# Side-chain changes in a minibinder against an archaeal nucleoside-triphosphatase

The starting design is a helical minibinder of 64 residues that lays its first and third helices against the target, nucleoside-triphosphatase DSO09_01270 from Candidatus Verstraetearchaeota. However reasonable they look, all structures and binding effects here are computed, not measured.

Target sequence: MKNMKKAFITGRPGIGKSTVLKEVVNVLKNKGWKIGGIICPEIRRNGIRIGFNIIDILSNTSGILASIDSYNGPRIGRYYVNINNIEKIAIPAIKKSLEEAHLTVIDEIGPMELLSEKFYNLIKEILSIDKPILCVIHKSLVKEFSLKFPNIPIFEVTEGNRSFISNKILDYLLR

Starting binder: NEEILEQYEEYFRYLFKRFGGNEEAFEEFLKKSKKEFEDSDLDDDELEDLFDDLFEALMKIIFQ

The predicted pose of the binder on its target:
Amino acid sequence: MKNMKKAFITGRPGIGKSTVLKEVVNVLKNKGWKIGGIICPEIRRNGIRIGFNIIDILSNTSGILASIDSYNGPRIGRYYVNINNIEKIAIPAIKKSLEEAHLTVIDEIGPMELLSEKFYNLIKEILSIDKPILCVIHKSLVKEFSLKFPNIPIFEVTEGNRSFISNKILDYLLR
Amino acid sequence: NEEILEQYEEYFRYLFKRFGGNEEAFEEFLKKSKKEFEDSDLDDDELEDLFDDLFEALMKIIFQ
């Protein structure tokens, strides 16, 4: 399967960016696509968000991205960020996906991930490689990424398009 | 909370040192950020929203 397309997904916190991503990924998996990369789901305790994991999609290897219970690493708000897990889990997961998968997914590049210079540099390097990538980026980074990668379309999730934007992303990726 | 403010400032200074930008604009940004924290009694969700707004403002200073 030969697909060289890249796309960014963005939007305000809580708008459903990860849900849109999951919808796109599920359709592609049902069409036989091998999907790799990373996702960073919330960790909740009694309905309260206490942190985030990093999951390698291909292997299901996981570790803490950030947590209120971890006392290792720099703190952003309530969360202690595990830079080592960003570099030990996310970077190898992305590299392996670029070699083995039909699509590399990265959810999300944001304030916590910026703490790793290695991770940020890898992301900017791989966006120039002829490989298919679907990347969720924090809204505050859209201008920098759009200026540096003007040929990569940006799909902004809003309340008005939440119900159909997954189909637009799929139409683009499957064209 | 004063502890949270200090940690946000440490993070913002780290990013500014790493990426560079207009020094005067950054120091003004820090002064305004401190005032917003000092003038508000925010719950956890409001603190996260404030952080996102401040982070966006910082990215404009750095990447303009």

The binder's Y11, F51 and F55 gather around target P111, in a nonpolar patch that includes I76, L114 and L115. Salt bridges surround this patch, joining binder E3, R18, D44, E48 and E56 to target R75, E117, R78, R49 and K139, respectively. Each step alters the best design so far, called the reference, and is compared with it.

## Step 1: E to K at position 48

This change is expected to reduce affinity, and it is dropped. Binder E48 forms a salt bridge with target R49 and a hydrogen bond with target Y79. The variant cannot be placed reliably, but lysine would plausibly repel the arginine that glutamate attracts.

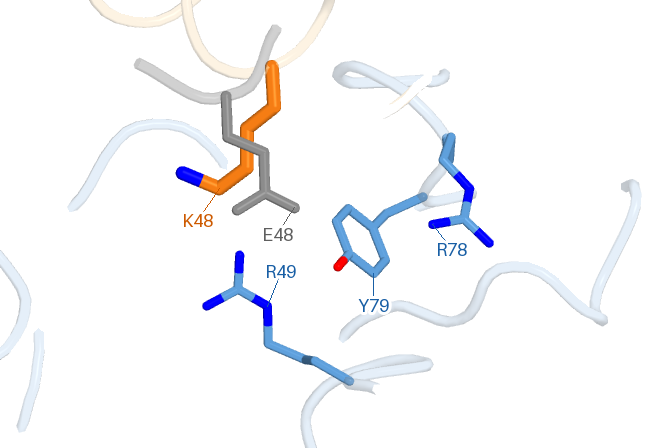
E to K at position 48 near target R49, R78 and Y79, with the old side chain gray, the new one orange and target residues blue. Throughout, dashed lines are the polar contacts of just the one model drawn; the text counts only contacts that most of the models share.

## Step 2: Y to H at position 11, Y to W at position 14

Predicted affinity falls sharply, so both tyrosines stay. Binder Y11 covers target I76, P111 and L115 and hydrogen-bonds to the P111 backbone, while binder Y14 bonds to the L115 backbone. The variant's pose is uncertain. Histidine may be too small and polar for the patch, though tryptophan could also be responsible.

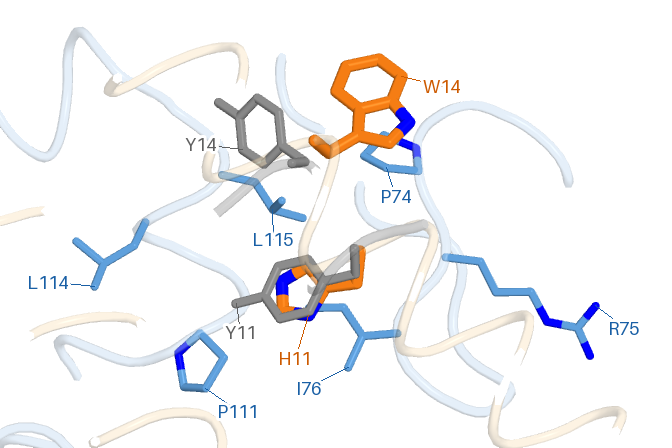
Y to H at position 11 and Y to W at position 14, near target I76, P111 and L115.

## Step 3: F to V at position 51

The valine variant scores far below the reference and is discarded. Binder F51 rests against target I76 and P111. No dependable pose emerges with valine, which is probably too short to fill the ring's space.

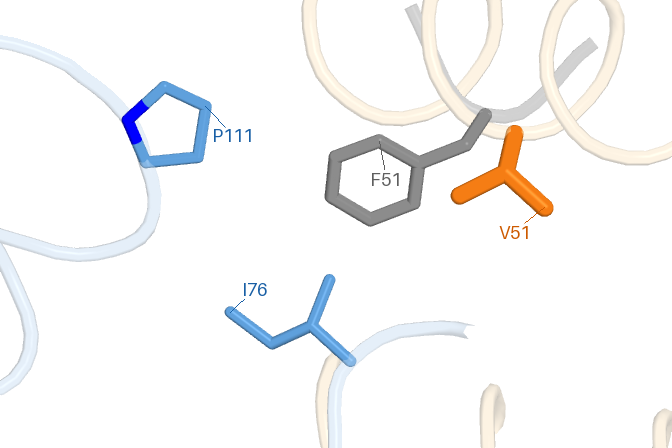
F to V at position 51, beside target I76 and P111.

## Step 4: R to N at position 18, F to V at position 19

The modelled interaction gets weaker, and the reference stands. Binder R18 pairs with target E117 and bonds to the target's L114 backbone, while binder F19 touches target Y120. Shorter side chains may lose this reach, but their placement is unresolved and their effects cannot be separated.

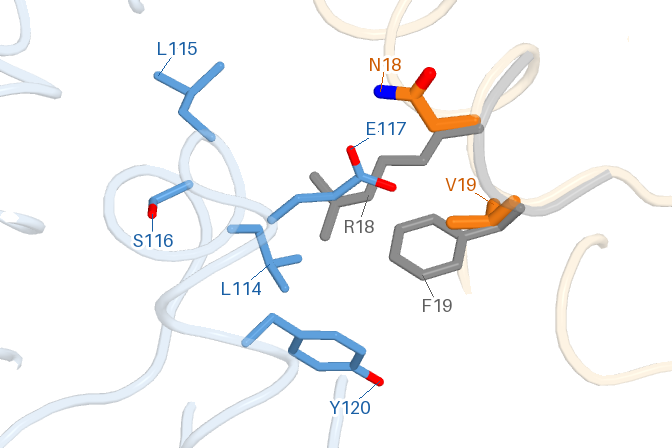
R to N at position 18 and F to V at position 19, overlaid on the earlier pose near target L114, E117 and Y120.

## Step 5: R to I at position 18, F to L at position 63

This pair is predicted to boost binding and enters the reference. Binder I18 trades arginine's polar contacts for packing against target Y120. Binder L63 keeps the contact with target E144 and adds K143.

Elsewhere, binder Y8 and Y14 gain hydrogen bonds to the target backbone, and target R75 exchanges its polar links to binder E3 and Q7 for a salt bridge with D44. Neither change can take sole credit, but the bridge to target E117 appears dispensable.

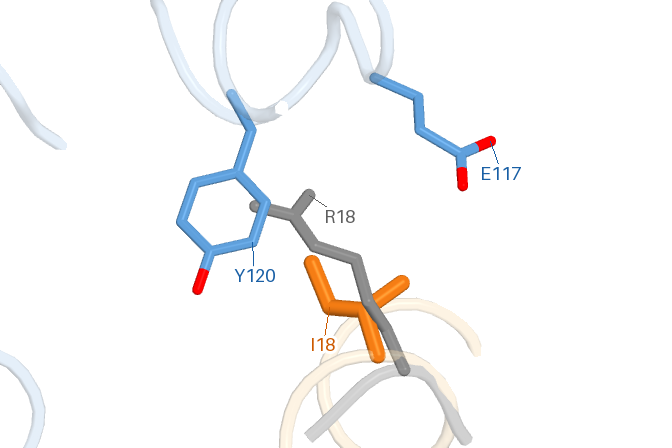
R to I at position 18 near target E117 and Y120, with the old binder overlaid on the new pose.

## Step 6: Y to K at position 14, L to Y at position 63

Predicted affinity falls, and neither change is kept. At binder position 14, the hydrogen bond moves from the backbone of target L114 to that of L115. Binder Y63 preserves leucine's packing and adds bonds to the target backbone at L141, K143 and E144. These contacts do not explain the decline: extra hydrogen bonds need not improve a design.

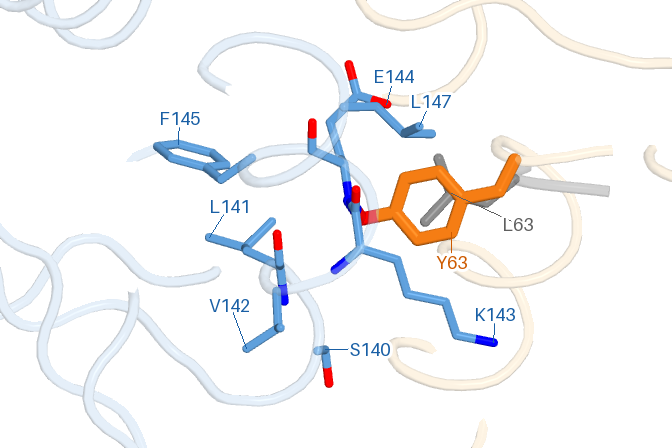
L to Y at position 63, near target L141, K143 and E144.

## Step 7: F to Y at position 19, D to N at position 52

The modelled interaction gets much stronger, and both changes carry forward. Binder Y19 still lies against target L114 and Y120, exchanges E144 for E117, and hydrogen-bonds to the L114 backbone. Binder D52 has no lasting contact, whereas N52 touches and hydrogen-bonds to target H138, and its backbone bonds to target S140.

The binder also shifts, bringing its Y14 onto target P74 and I83 and its L15 onto target L115, while some polar links from step 5 disappear. Both the new bonds and the new seating may contribute.

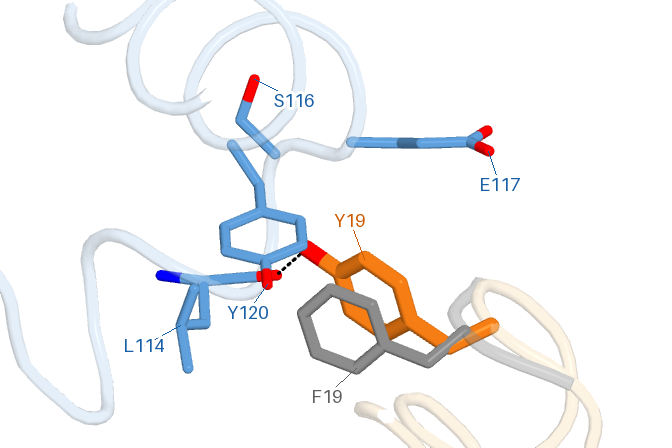
F to Y at position 19 near target L114, E117 and Y120, with the old binder overlaid on the new pose.

## Step 8: I to V at position 18, F to W at position 55, M to Y at position 59, Q to A at position 64

Together these changes are expected to reduce affinity greatly, and all are dropped. In the reference, binder I18 meets target L115 and E117, and binder F55 sits among target P111, L114, S140 and L141. Binder M59 also touches that last leucine, and the binder's Q64 backbone bonds to target K148. Larger rings at 55 and 59 might crowd each other, although no trustworthy pose confirms this.

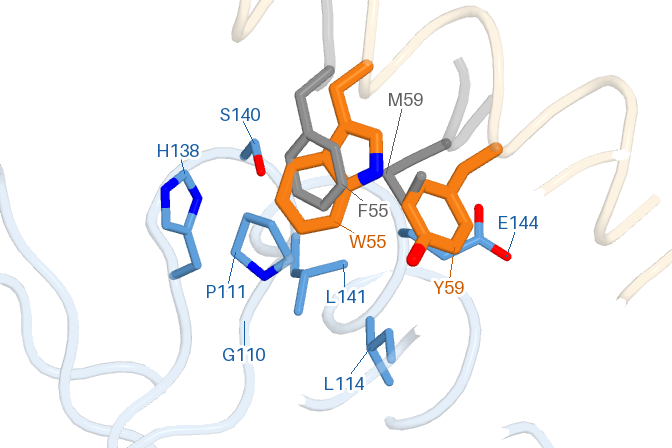
F to W at position 55 and M to Y at position 59, near target P111, L114, S140 and L141.

## Step 9: L to E at position 15, N to A at position 52

The variant scores far below the reference, which stays. Binder L15 lies against target L114 and L115, where glutamate would probably bury a charge. Alanine at 52 cannot make asparagine's side-chain bond to target H138. Either could matter, and the variant's position is uncertain.

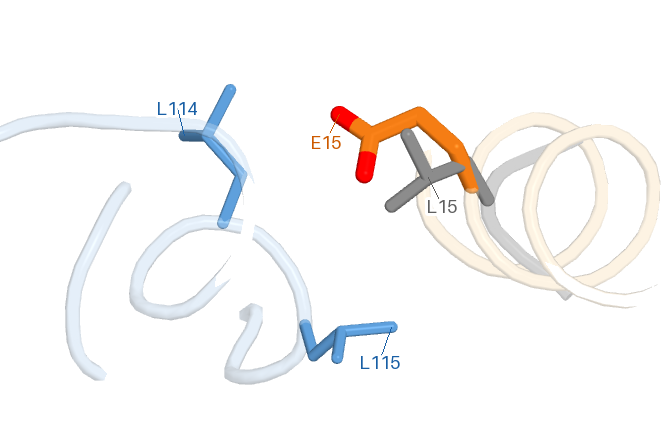
L to E at position 15, overlaid on the earlier pose beside target L114 and L115.

## Step 10: Q to S at position 7

Predicted affinity rises, and serine is adopted. Binder S7 keeps glutamine's contacts with target R75 and G77 and adds a hydrogen bond to the G77 backbone. Binder E3 also regains its salt bridge to target R75. A short polar side chain seems to suit this loop.

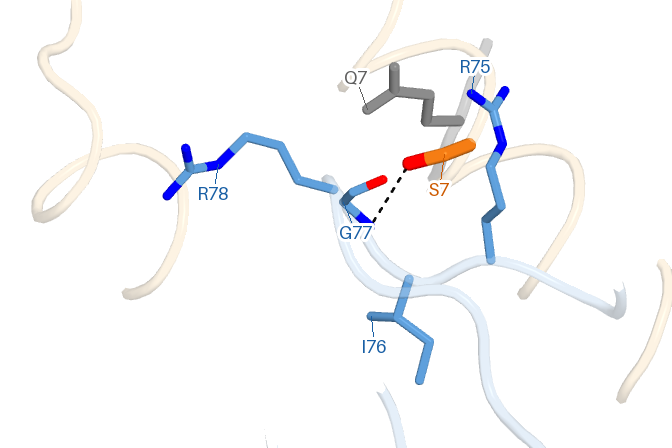
Q to S at position 7, against target R75, I76, G77 and R78.

## Step 11: E to K at position 23

Predicted affinity is essentially unchanged, so glutamate remains. This position lies on the binder's second helix, and neither side chain contacts the target consistently, which probably explains why reversing the charge matters so little.

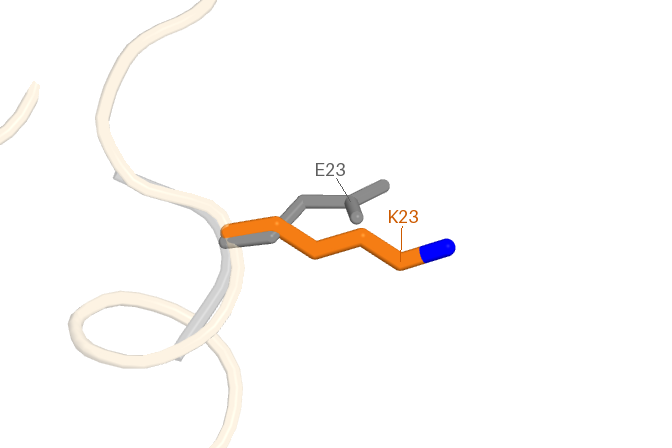
E to K at position 23, with no target residue near enough to draw.

## Step 12: I to L at position 4

Leucine scores level with the reference and is not adopted. Binder I4 grazes target G77 and R78, while L4 settles against G77. The firmer contact brings no evident benefit.

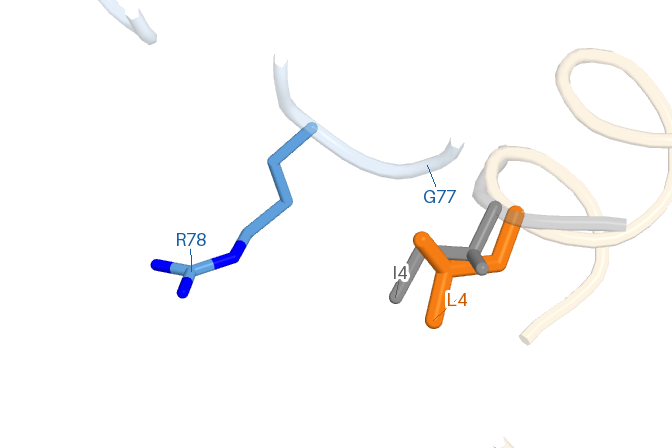
I to L at position 4, near target G77 and R78.

## Step 13: S to A at position 7, F to Y at position 55

The pair is predicted to diminish binding greatly and is rejected. Binder A7 retains its packing but loses the hydrogen bond to target G77. Binder residues 55 and 15 both lose contact with target L114. Tyrosine's hydroxyl may disturb this nonpolar cluster, though the missing serine bond could share the blame.

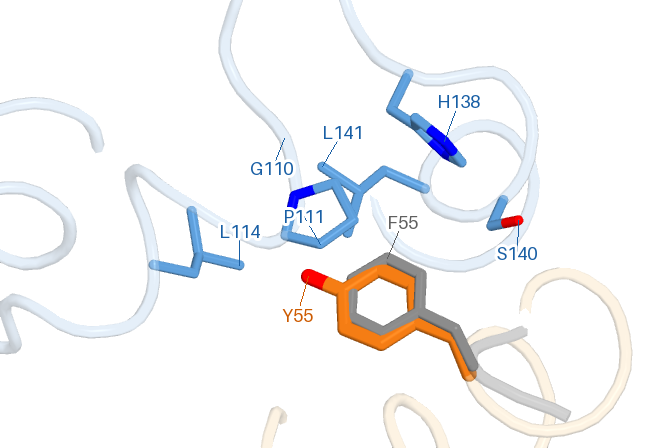
F to Y at position 55, among target P111, L114, S140 and L141.

## Step 14: R to K at position 13, L to F at position 63

The modelled interaction holds about steady, and the reference is unchanged. Neither residue at binder position 13 engages the target steadily. Binder F63 touches target Y120 as L63 now does, but lacks its backbone bond to target K148. A salt bridge between binder E10 and target R75 also disappears, at no clear net cost.

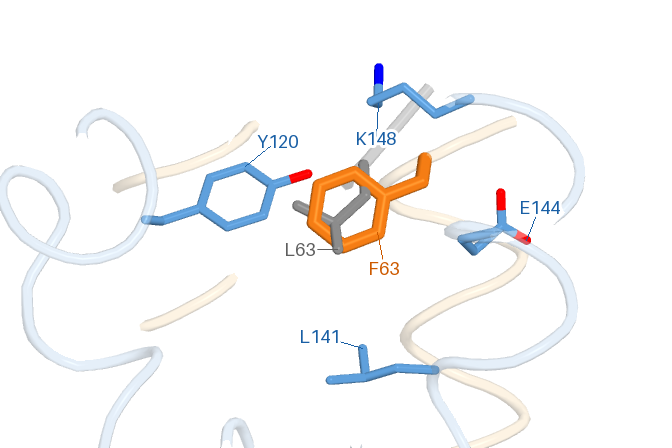
L to F at position 63, near target Y120, E144 and K148.

## Step 15: L to I at position 15, D to E at position 44, M to A at position 59, Q to N at position 64

This combination is expected to enhance affinity and becomes the reference. Binder I15 preserves the packing against target L114 and L115. Binder D44 has no stable partner at this stage, whereas the longer E44 forms a salt bridge with target R78. Binder A59 only brushes target L141, where methionine packs, and binder residue 64 remains peripheral.

Binder Y19 also picks up packing against target L114, while binder N52 loses its backbone bond to target S140. The new salt bridge is a plausible contributor, but no change is tested alone.

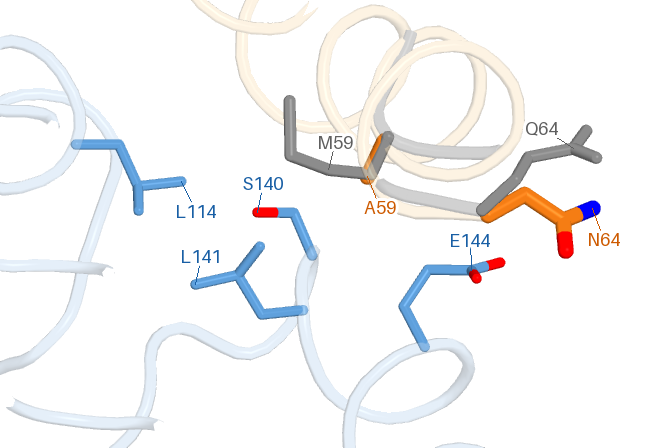
M to A at position 59 and Q to N at position 64, with target S140, L141 and E144.

## Step 16: Y to I at position 14

Predicted affinity hardly moves, and tyrosine stays. Binder Y14 rests on target P74, I83 and L115, whereas isoleucine only skims P74 and L115. Binder E10 again loses its bridge to target R75. The contacts do not explain why these losses are tolerated.

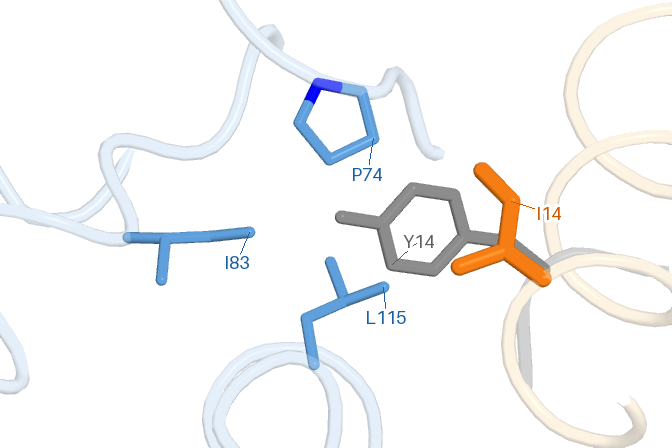
Y to I at position 14, near target P74, I83 and L115.

## Step 17: A to G at position 59

Glycine is predicted to diminish binding, so alanine is retained. Binder A59 lightly touches target S140, L141 and E144, while glycine grazes only E144. With so little contact at stake, the cost may come partly from glycine's tendency to destabilize helices.

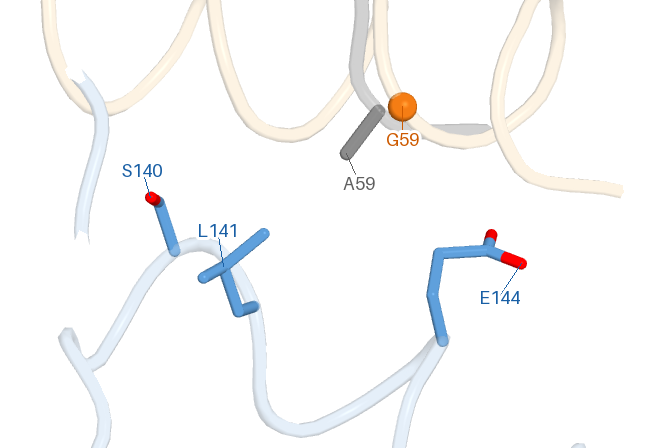
A to G at position 59, near target S140, L141 and E144.

## The final design and what the target favors

The best design is the one from step 15, which scores far above the start and has a confidently predicted interface. It carries the new residues S7, I15, I18, Y19, E44, N52, A59, L63 and N64.

Final binder: NEEILESYEEYFRYIFKIYGGNEEAFEEFLKKSKKEFEDSDLDEDELEDLFNDLFEALAKIILN

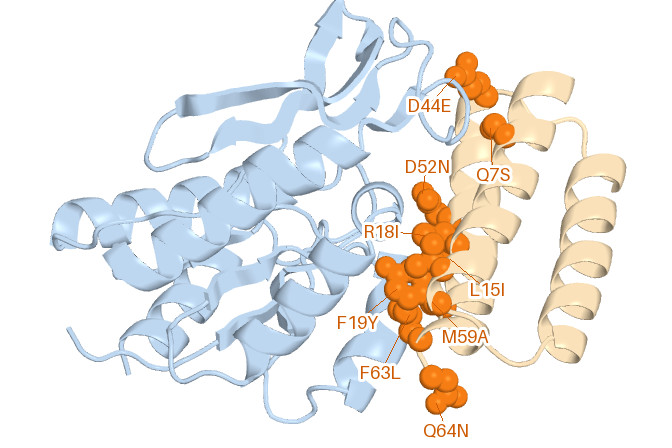
The final complex, with the target pale blue, the binder pale orange and side chains that differ from the start as orange spheres.

The predictions favor a nonpolar center, with binder Y11, F51 and F55 around target P111 and aliphatic side chains at binder positions 15 and 18 against target L115. The case for F51 is clearest, since it is changed alone.

Around that center, they favor neutral hydrogen-bonding groups: binder S7 to the backbone of target G77 and, with support only as a pair, binder Y19 to the target's L114 backbone and binder N52 to target H138. Acidic residues suit the target's arginines, notably binder E48 opposite R49 and possibly binder E44 opposite R78. Binder positions 4, 13, 14, 23 and 63 allow some latitude.

The predictions argue against lysine at binder position 48, valine at 51 and glycine at 59. Combined changes also caution, less directly, against histidine at 11, a negative charge at 15, and a larger or more polar ring at 55.